Client: The target is a thiamine-binding protein domain-containing protein.

Target sequence: MSVIAELSIFPMDKGVSMSPYVARVVTVIKQSGLAYDFGPMGTTVEGDWDEVMQTVSACYKELEKDCDRIYLTLKVDSRKGRTNGLKGKTDSVAAKLEK

Starting minibinder sequence: GVSLSVEVDPAGGGLYEVAVRIRFYRESPFEQQATTQAVKPQILRLIEDDPDADPNIDLSLRRSPDGLETEITLRLIAGRASAEAIRNYPFNLN

The predicted pose of the binder on its target:
């Protein structure tokens, strides 16, 4: 069953320079090999449940290395029979814009 | 460029709806997410002792017709003291 998860994760014990932490999290997501969409409000990831949750866990553990307080939110949409959900939406928008 | 504004409206029952709006002009999605993620902990720290506050911050996005401006709105419910603290807070954007 395909899962699309909207992930937002950041440290609570750091100052306002958040770019390094965002970059570390996105690197973990890239290394998972899962389809993802990096957006201004957060990052979405697509895979089966175990793949997505393993990736979420890896994002948390990356920040746990040097952060004492972490805030994580996760919204999950799970559907039977869905594939390439993130790519399908992106391709449709791109096709409309290229005219 | 980046700018931020705060709107506070009564929501009934002594509660307030707080909208923190971040407007980006020609900024990348990376810079947009990094700035938004920098604002969230500042809000969360301001409300952490408020029993009336809902720490579930709702996010919405609007893009201008020309595609040059992106506005991210962070919305939450808070008590009066927290809403005023957010309204007057000198948010750091990077």
């Amino acid at each position: 069953m395909s899962v699309i998860a909207e992930l937002s994760i950041f440290p609570m014990d750091k100052g306002v320079s958040m770019s390094p932490y965002v970059a570390r999290v996105v690197t973990v997501i890239k290394q998972s090999g899962l389809a993802y969409d990096f957006g201004p409000m957060g990052t979405t990831v697509e895979g089966d449940w175990d793949e997505v949750m393993q990736t979420v866990s890896a994002c948390y553990k990356e920040l746990e290395k040097d952060c004492d307080r972490i805030y994580l939110t996760l919204k999950v949409d799970s559907r039977k029979g869905r594939t390439n959900g993130l790519k399908g939406k992106t391709d449709s928008v791109a096709a409309k814009l290229e005219k | 460029g980046v700018s931020l504004s705060v709107e506070v409206d009564p929501a009934g029952g002594g509660l307030y709806e707080v909208a923190v709006r971040i407007r980006f002009y020609r900024e990348s999605p990376f810079e947009q997410q990094a700035t938004t993620q920098a604002v969230k902990p500042q809000i969360l720290r301001l409300i952490e002792d408020d029993p009336d506050a809902d720490p579930n911050i709702d996010l919405s996005l609007r893009r201008s017709p020309d595609g040059l401006e992106t506005e991210i709105t962070l919305r939450l419910i808070a008590g009066r003291a927290s809403a005023e603290a957010i309204r007057n807070y000198p948010f750091n954007l990077n």

Consultant: Every structure and outcome here comes from computed predictions, not measurements.

Client: Is the Q37F candidate a better binder than the starting design?

Consultant: Yes, it is predicted to be better, and it becomes the current lead. In the binder's first helix, Gln37 hydrogen-bonds to target Ser8 and touches Phe10 and Val22. Phe37 instead lies against Ser8, Phe10 and Met41, a largely nonpolar patch that plausibly suits a ring. Binder Lys40 loses its bond to Ser8, while binder Asn94 gains bonds to target Met18 and Ser19, so the benefit may not be purely local.

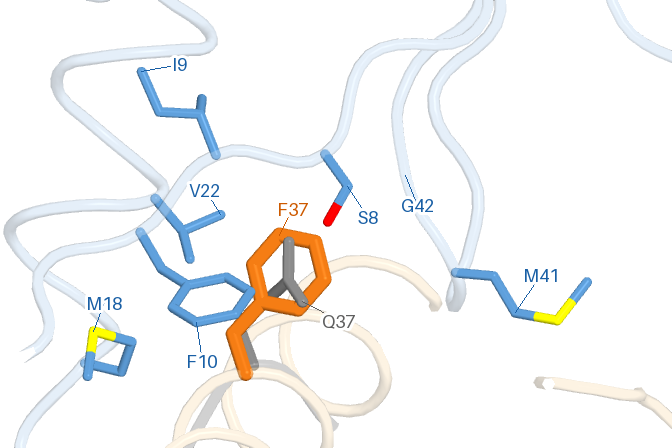
Q37F, with the old side chain gray, the new one orange and target residues, including Ser8, Phe10 and Met41, blue. Only one of the repeated predictions is pictured each time, with dashes for its possible hydrogen bonds; the description keeps to bonds found in a majority of the models.

Client: How does Q33K affect the bound state?

Consultant: It is predicted to be greatly destabilised. Binder Gln33 hydrogen-bonds to the backbone of target Gly39 and Gly42. Lysine bonds to target Thr43 but loses both backbone links, suggesting that a neutral amide fits where a longer, charged group does not.

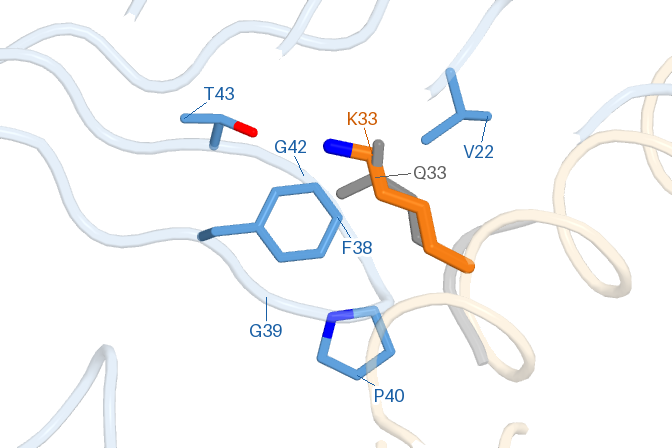
Q33K beside target Gly39, Gly42 and Thr43.

Client: Characterise the binding outcome of N94Y.

Consultant: Predicted binding is impaired. Asn94, at the binder's tail, hydrogen-bonds to target Ser19 and the backbone of Met18. Tyrosine only grazes target Val16, probably because it is too bulky to take up the same position.

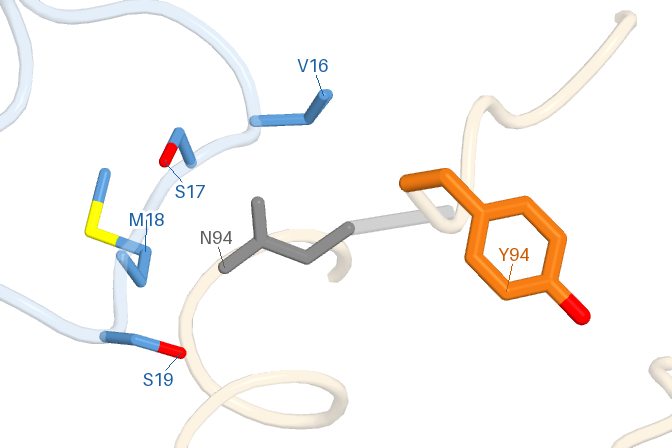
N94Y near target Val16, Ser17, Met18 and Ser19.

Client: Would the binder bind better or worse after Q32Y?

Consultant: Far worse, the prediction says. Either residue at this helix position touches target Pro40, but with tyrosine, binder Pro29 loses target Phe38, and binder Leu61 and Ile72 lose target Met41. The ring seems to disturb the surrounding fit.

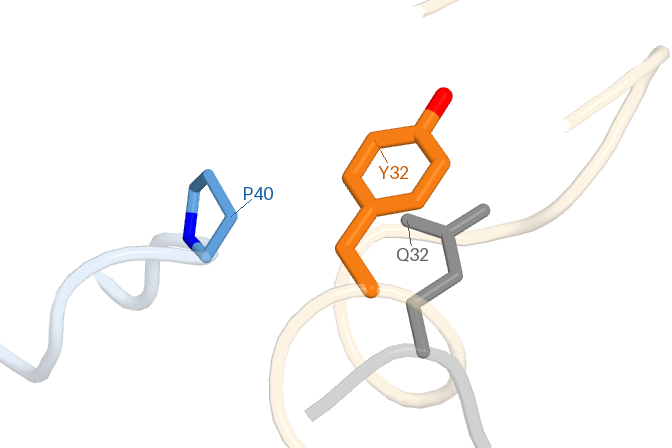
Q32Y next to target Pro40.

Client: Could S60V weaken the interaction with the target?

Consultant: Yes, it is expected to weaken it. Both serine and valine, on the binder's third strand, only skim target Met41, and binder Gln33 gains a contact with target Val22. The contacts do not explain the decline.

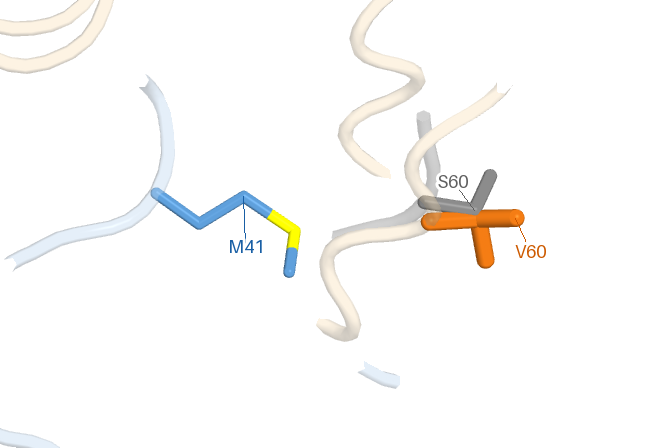
S60V near target Met41.

Client: Is the P29V candidate a better binder than the current lead?

Consultant: Yes, it is modelled as better and takes over, carrying Q37F/P29V. Pro29, early in the binder's helix, touches only target Phe38, whereas valine also reaches Gly39 and Pro40. That broader nonpolar contact likely outweighs the packing lost between binder Asn94 and target Met18.

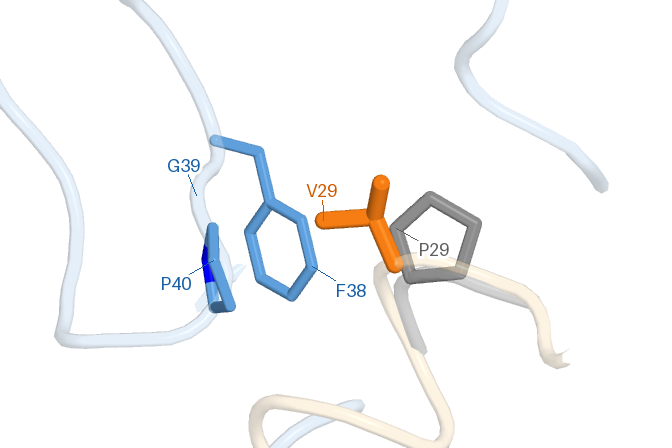
P29V alongside target Phe38, Gly39 and Pro40.

Client: What does N92D do to the bound state?

Consultant: Its predicted stability is about the same, so the current lead stays. Asn92, in a binder loop, rests against target Val16, while aspartate finds no lasting partner. That contact appears to contribute little.

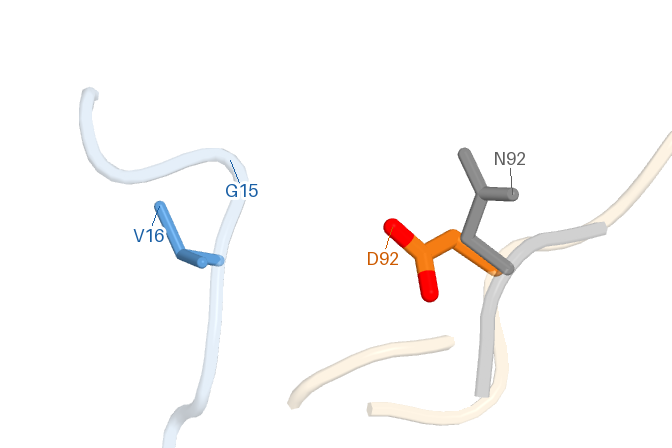
N92D near target Gly15 and Val16.

Client: What is the binding outcome of A34V?

Consultant: Predicted binding is severely impaired. Ala34, on the binder's helix, lightly brushes target Met18, Ser19 and Val22. With valine, the binder cannot be placed reliably, so I can only infer that a branched side chain lacks room.

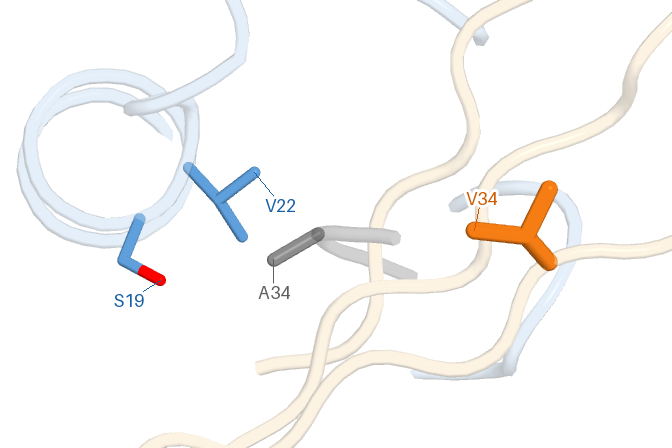
A34V laid onto the earlier design's pose, beside target Ser19 and Val22.

Client: Would binding be better or worse with L44K?

Consultant: Worse, according to the prediction. Leu44, further along the binder's helix, nestles against target Met12 and Tyr71. Lysine keeps Tyr71 and adds a hydrogen bond to it, but gives up Met12. The bond apparently cannot repay the lost hydrophobic contact.

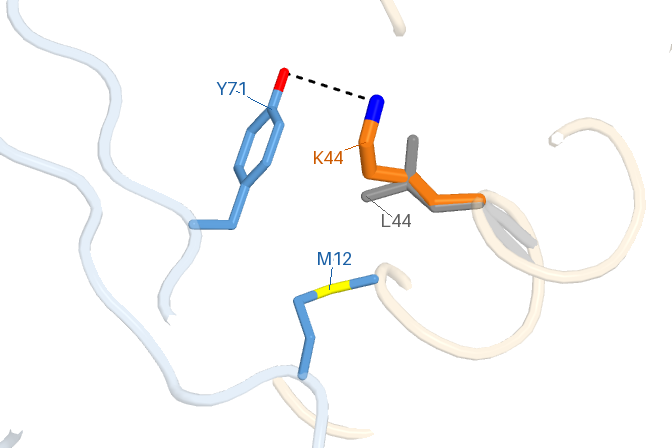
L44K with target Met12 and Tyr71.

Client: Could F30R weaken the interaction?

Consultant: Yes, a large weakening is predicted. Phe30, on the binder's helix, covers target Ser19, Val22, Ala23 and Phe38. Arginine loses Val22 and hardly reaches the others. A flexible, charged chain is presumably a poor substitute for a ring on this mostly hydrophobic surface.

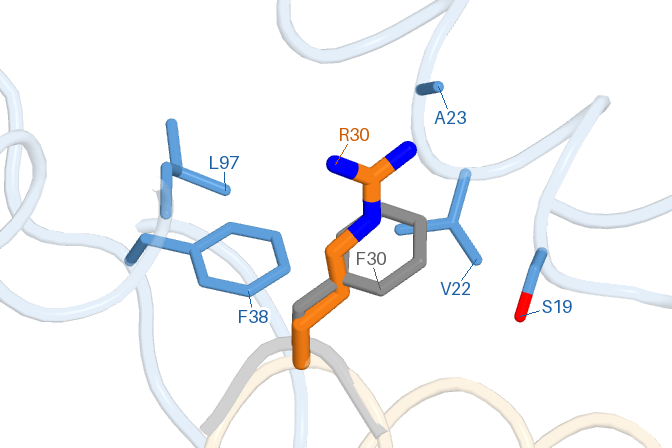
F30R facing target Ser19, Val22, Ala23 and Phe38.

Client: Does F37N make a better binder than the current lead?

Consultant: No, they are predicted to be on par, and binder Phe37 stays. Asparagine keeps target Phe10 and trades Ser8 and Met41 for Met18. Meanwhile, binder Lys40 regains its bond to target Ser8, and binder Leu44 touches Phe10, which may compensate for the missing ring.

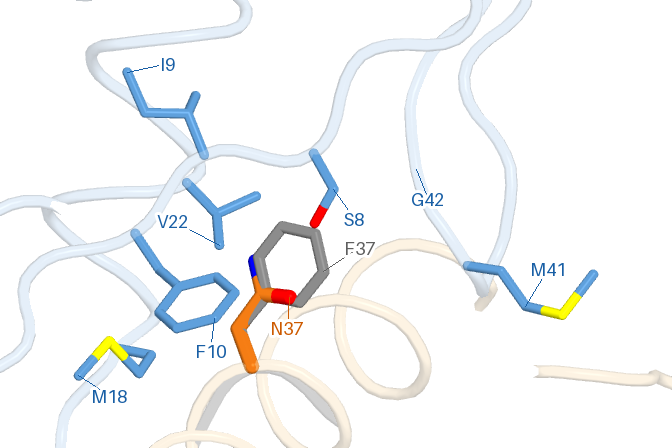
F37N among target Ser8, Phe10, Met18 and Met41.

Client: How would you describe the impact of A38W on the bound state?

Consultant: It is modelled as destabilised. Ala38, on the binder's helix, touches target Val16. Tryptophan reaches Gly15 as well, but binder Asn92 loses Val16. Since that contact seems dispensable in N92D, the bulk itself may be the trouble.

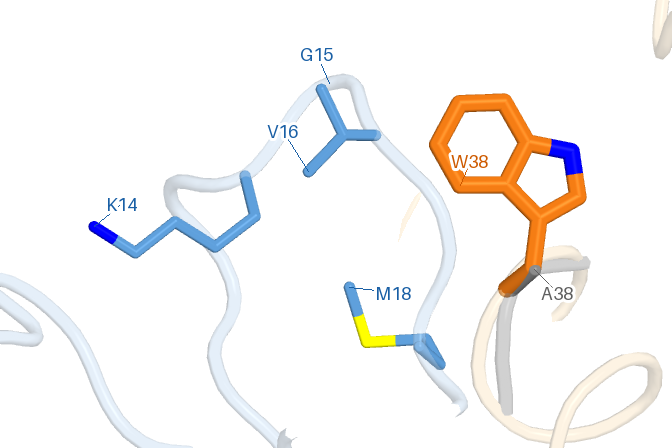
A38W beside target Gly15, Val16 and Met18.

Client: Characterise binding after F37I.

Consultant: It is predicted to be impaired. Binder Ile37 touches target Phe10 and Met18, losing the ring's contacts with Ser8 and Met41. Asparagine makes the same trade without penalty, so these contacts do not explain the difference. Isoleucine's branching near the backbone may suit this helix site less well.

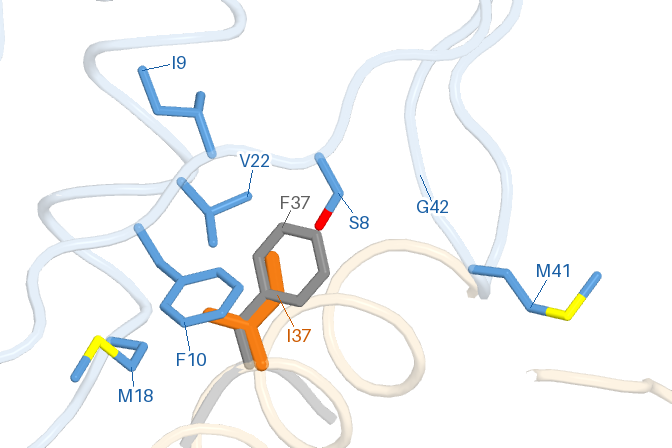
F37I among target Ser8, Phe10, Met18 and Met41.

Client: Would the binder do better or worse with A38E?

Consultant: Worse binding is expected. Binder Glu38 gives up alanine's contact with target Val16 and hydrogen-bonds to Ser17 and the backbone of Met18. Drawing a charge away from water can cost more than such bonds return. Taken with tryptophan, this suggests that the site prefers something small.

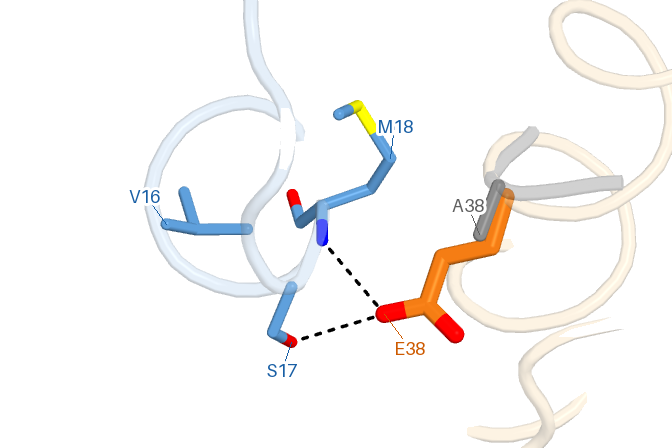
A38E beside target Val16, Ser17 and Met18.

Client: Might R63Q weaken the interaction?

Consultant: That is unlikely: predicted binding stays similar, and the change is not kept. Arg63, on the binder's third strand, only grazes target Pro40, and glutamine makes no consistent contact, so there seems little to lose.

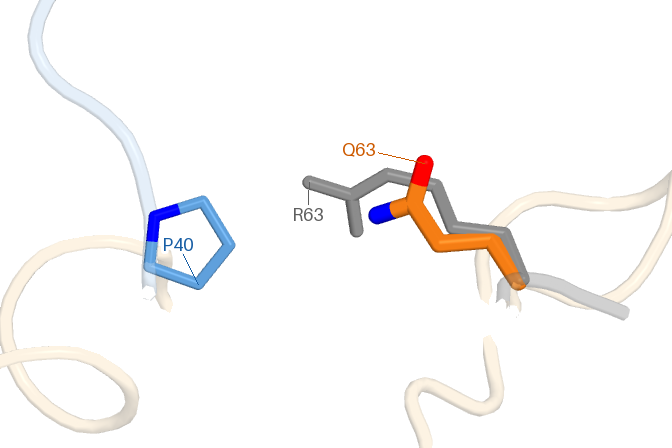
R63Q near target Pro40.

Client: Is the V29I candidate better than the current lead?

Consultant: No, they are about level in the prediction, so binder Val29 remains. Both side chains meet target Phe38, Gly39 and Pro40, and the extra carbon finds no new partner.

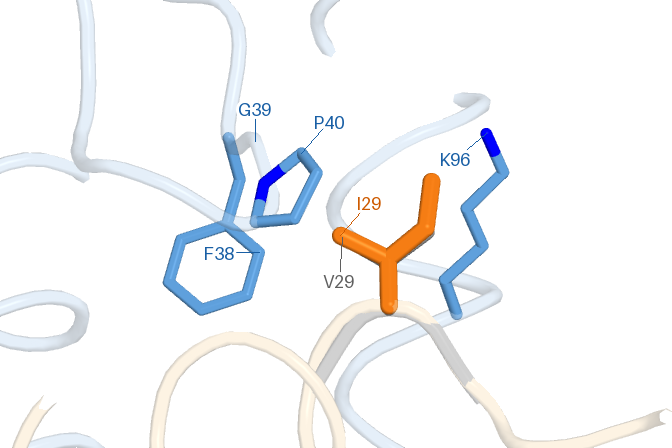
V29I alongside target Phe38, Gly39 and Pro40.

Client: How does the bound state respond to A34E?

Consultant: It is predicted to be strongly destabilised. As with valine, no trustworthy bound arrangement emerges. A nonpolar and a charged replacement both fare badly, which points to limited space where binder Ala34 faces target Ser19 and Val22.

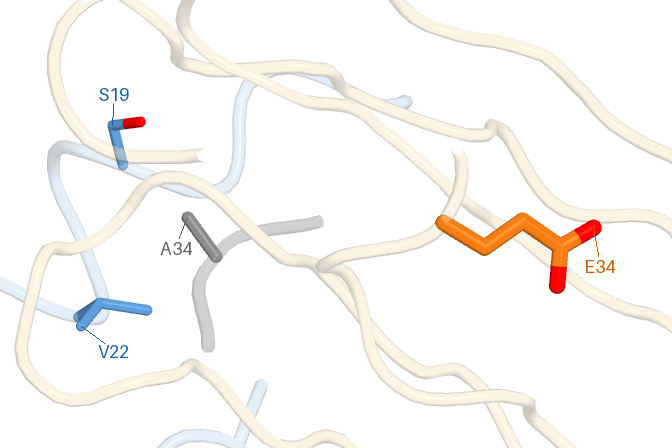
A34E laid onto the earlier design's pose, beside target Ser19 and Val22.

Client: What is the binding outcome of P41A?

Consultant: Predicted binding improves, and this candidate becomes the current lead. Binder Pro41 touches target Phe10 and Met12, while alanine keeps only Phe10. Binder Ala38 also loses target Val16, but binder Phe37 gains target Met18, and binder Leu44 regains Phe10. Proline tends to distort a helix, so replacing it may let its neighbours settle more favourably.

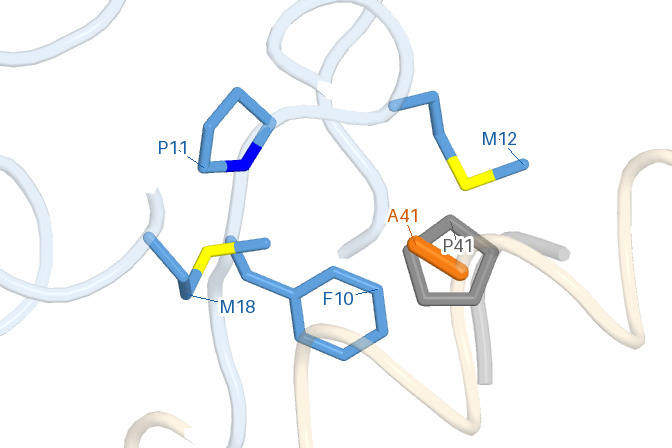
P41A with target Phe10, Met12 and Met18.

Client: Which design is best overall?

Consultant: It is the one carrying P29V/Q37F/P41A, which is predicted to bind far better than the start and has a confidently modelled interface.

Final sequence: GVSLSVEVDPAGGGLYEVAVRIRFYRESVFEQQATTFAVKAQILRLIEDDPDADPNIDLSLRRSPDGLETEITLRLIAGRASAEAIRNYPFNLN

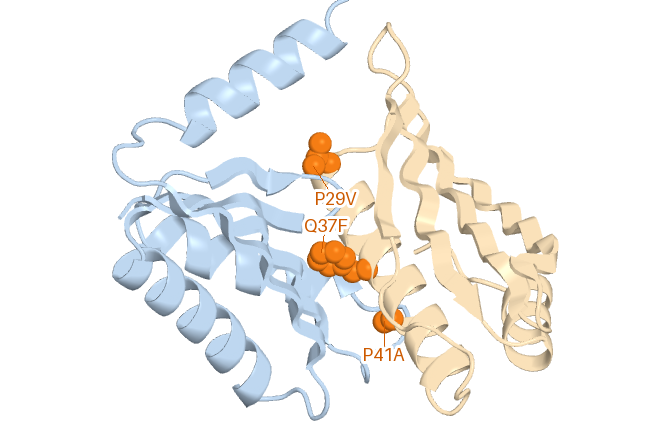
The whole final complex, with the target pale blue, the binder pale orange and the side chains changed by P29V/Q37F/P41A as orange spheres.

Client: What does this target want from a binder?

Consultant: The predictions favour a helix that covers the target's nonpolar patches with closely fitting side chains. At one end, that means valine or isoleucine at binder position 29, against target Phe38 to Pro40, and phenylalanine at 30, over target Val22, Ala23 and Phe38. Glutamine is preferred to tyrosine at binder position 32, and Gln33 supplies a polar anchor to the backbone of target Gly39 and Gly42.

Further along, they favour binder Phe37, Ala41 and Leu44 around target Phe10, with the leucine also covering Met12 and Tyr71. Asparagine does about as well at 37, at least alongside binder Pro41, so hydrophobicity alone is not the rule there. Small side chains are favoured at binder positions 38 and especially 34.

In the final model, binder Arg45 also bonds to the backbone of target Met12, binder Glu48 forms a salt bridge with target Arg69, and the binder's strands set Leu59, Leu61 and Ile72 against target Met41. No candidate changes these, so their importance is untested.

The predictions argue against enlarging either Ala34 or Ala38, putting positive charges at binder positions 30, 33 or 44, and using tyrosine at 32 or 94, isoleucine at 37 or valine at 60. On this target, a new hydrogen bond is not enough to improve predicted binding when it comes at the cost of an existing close fit.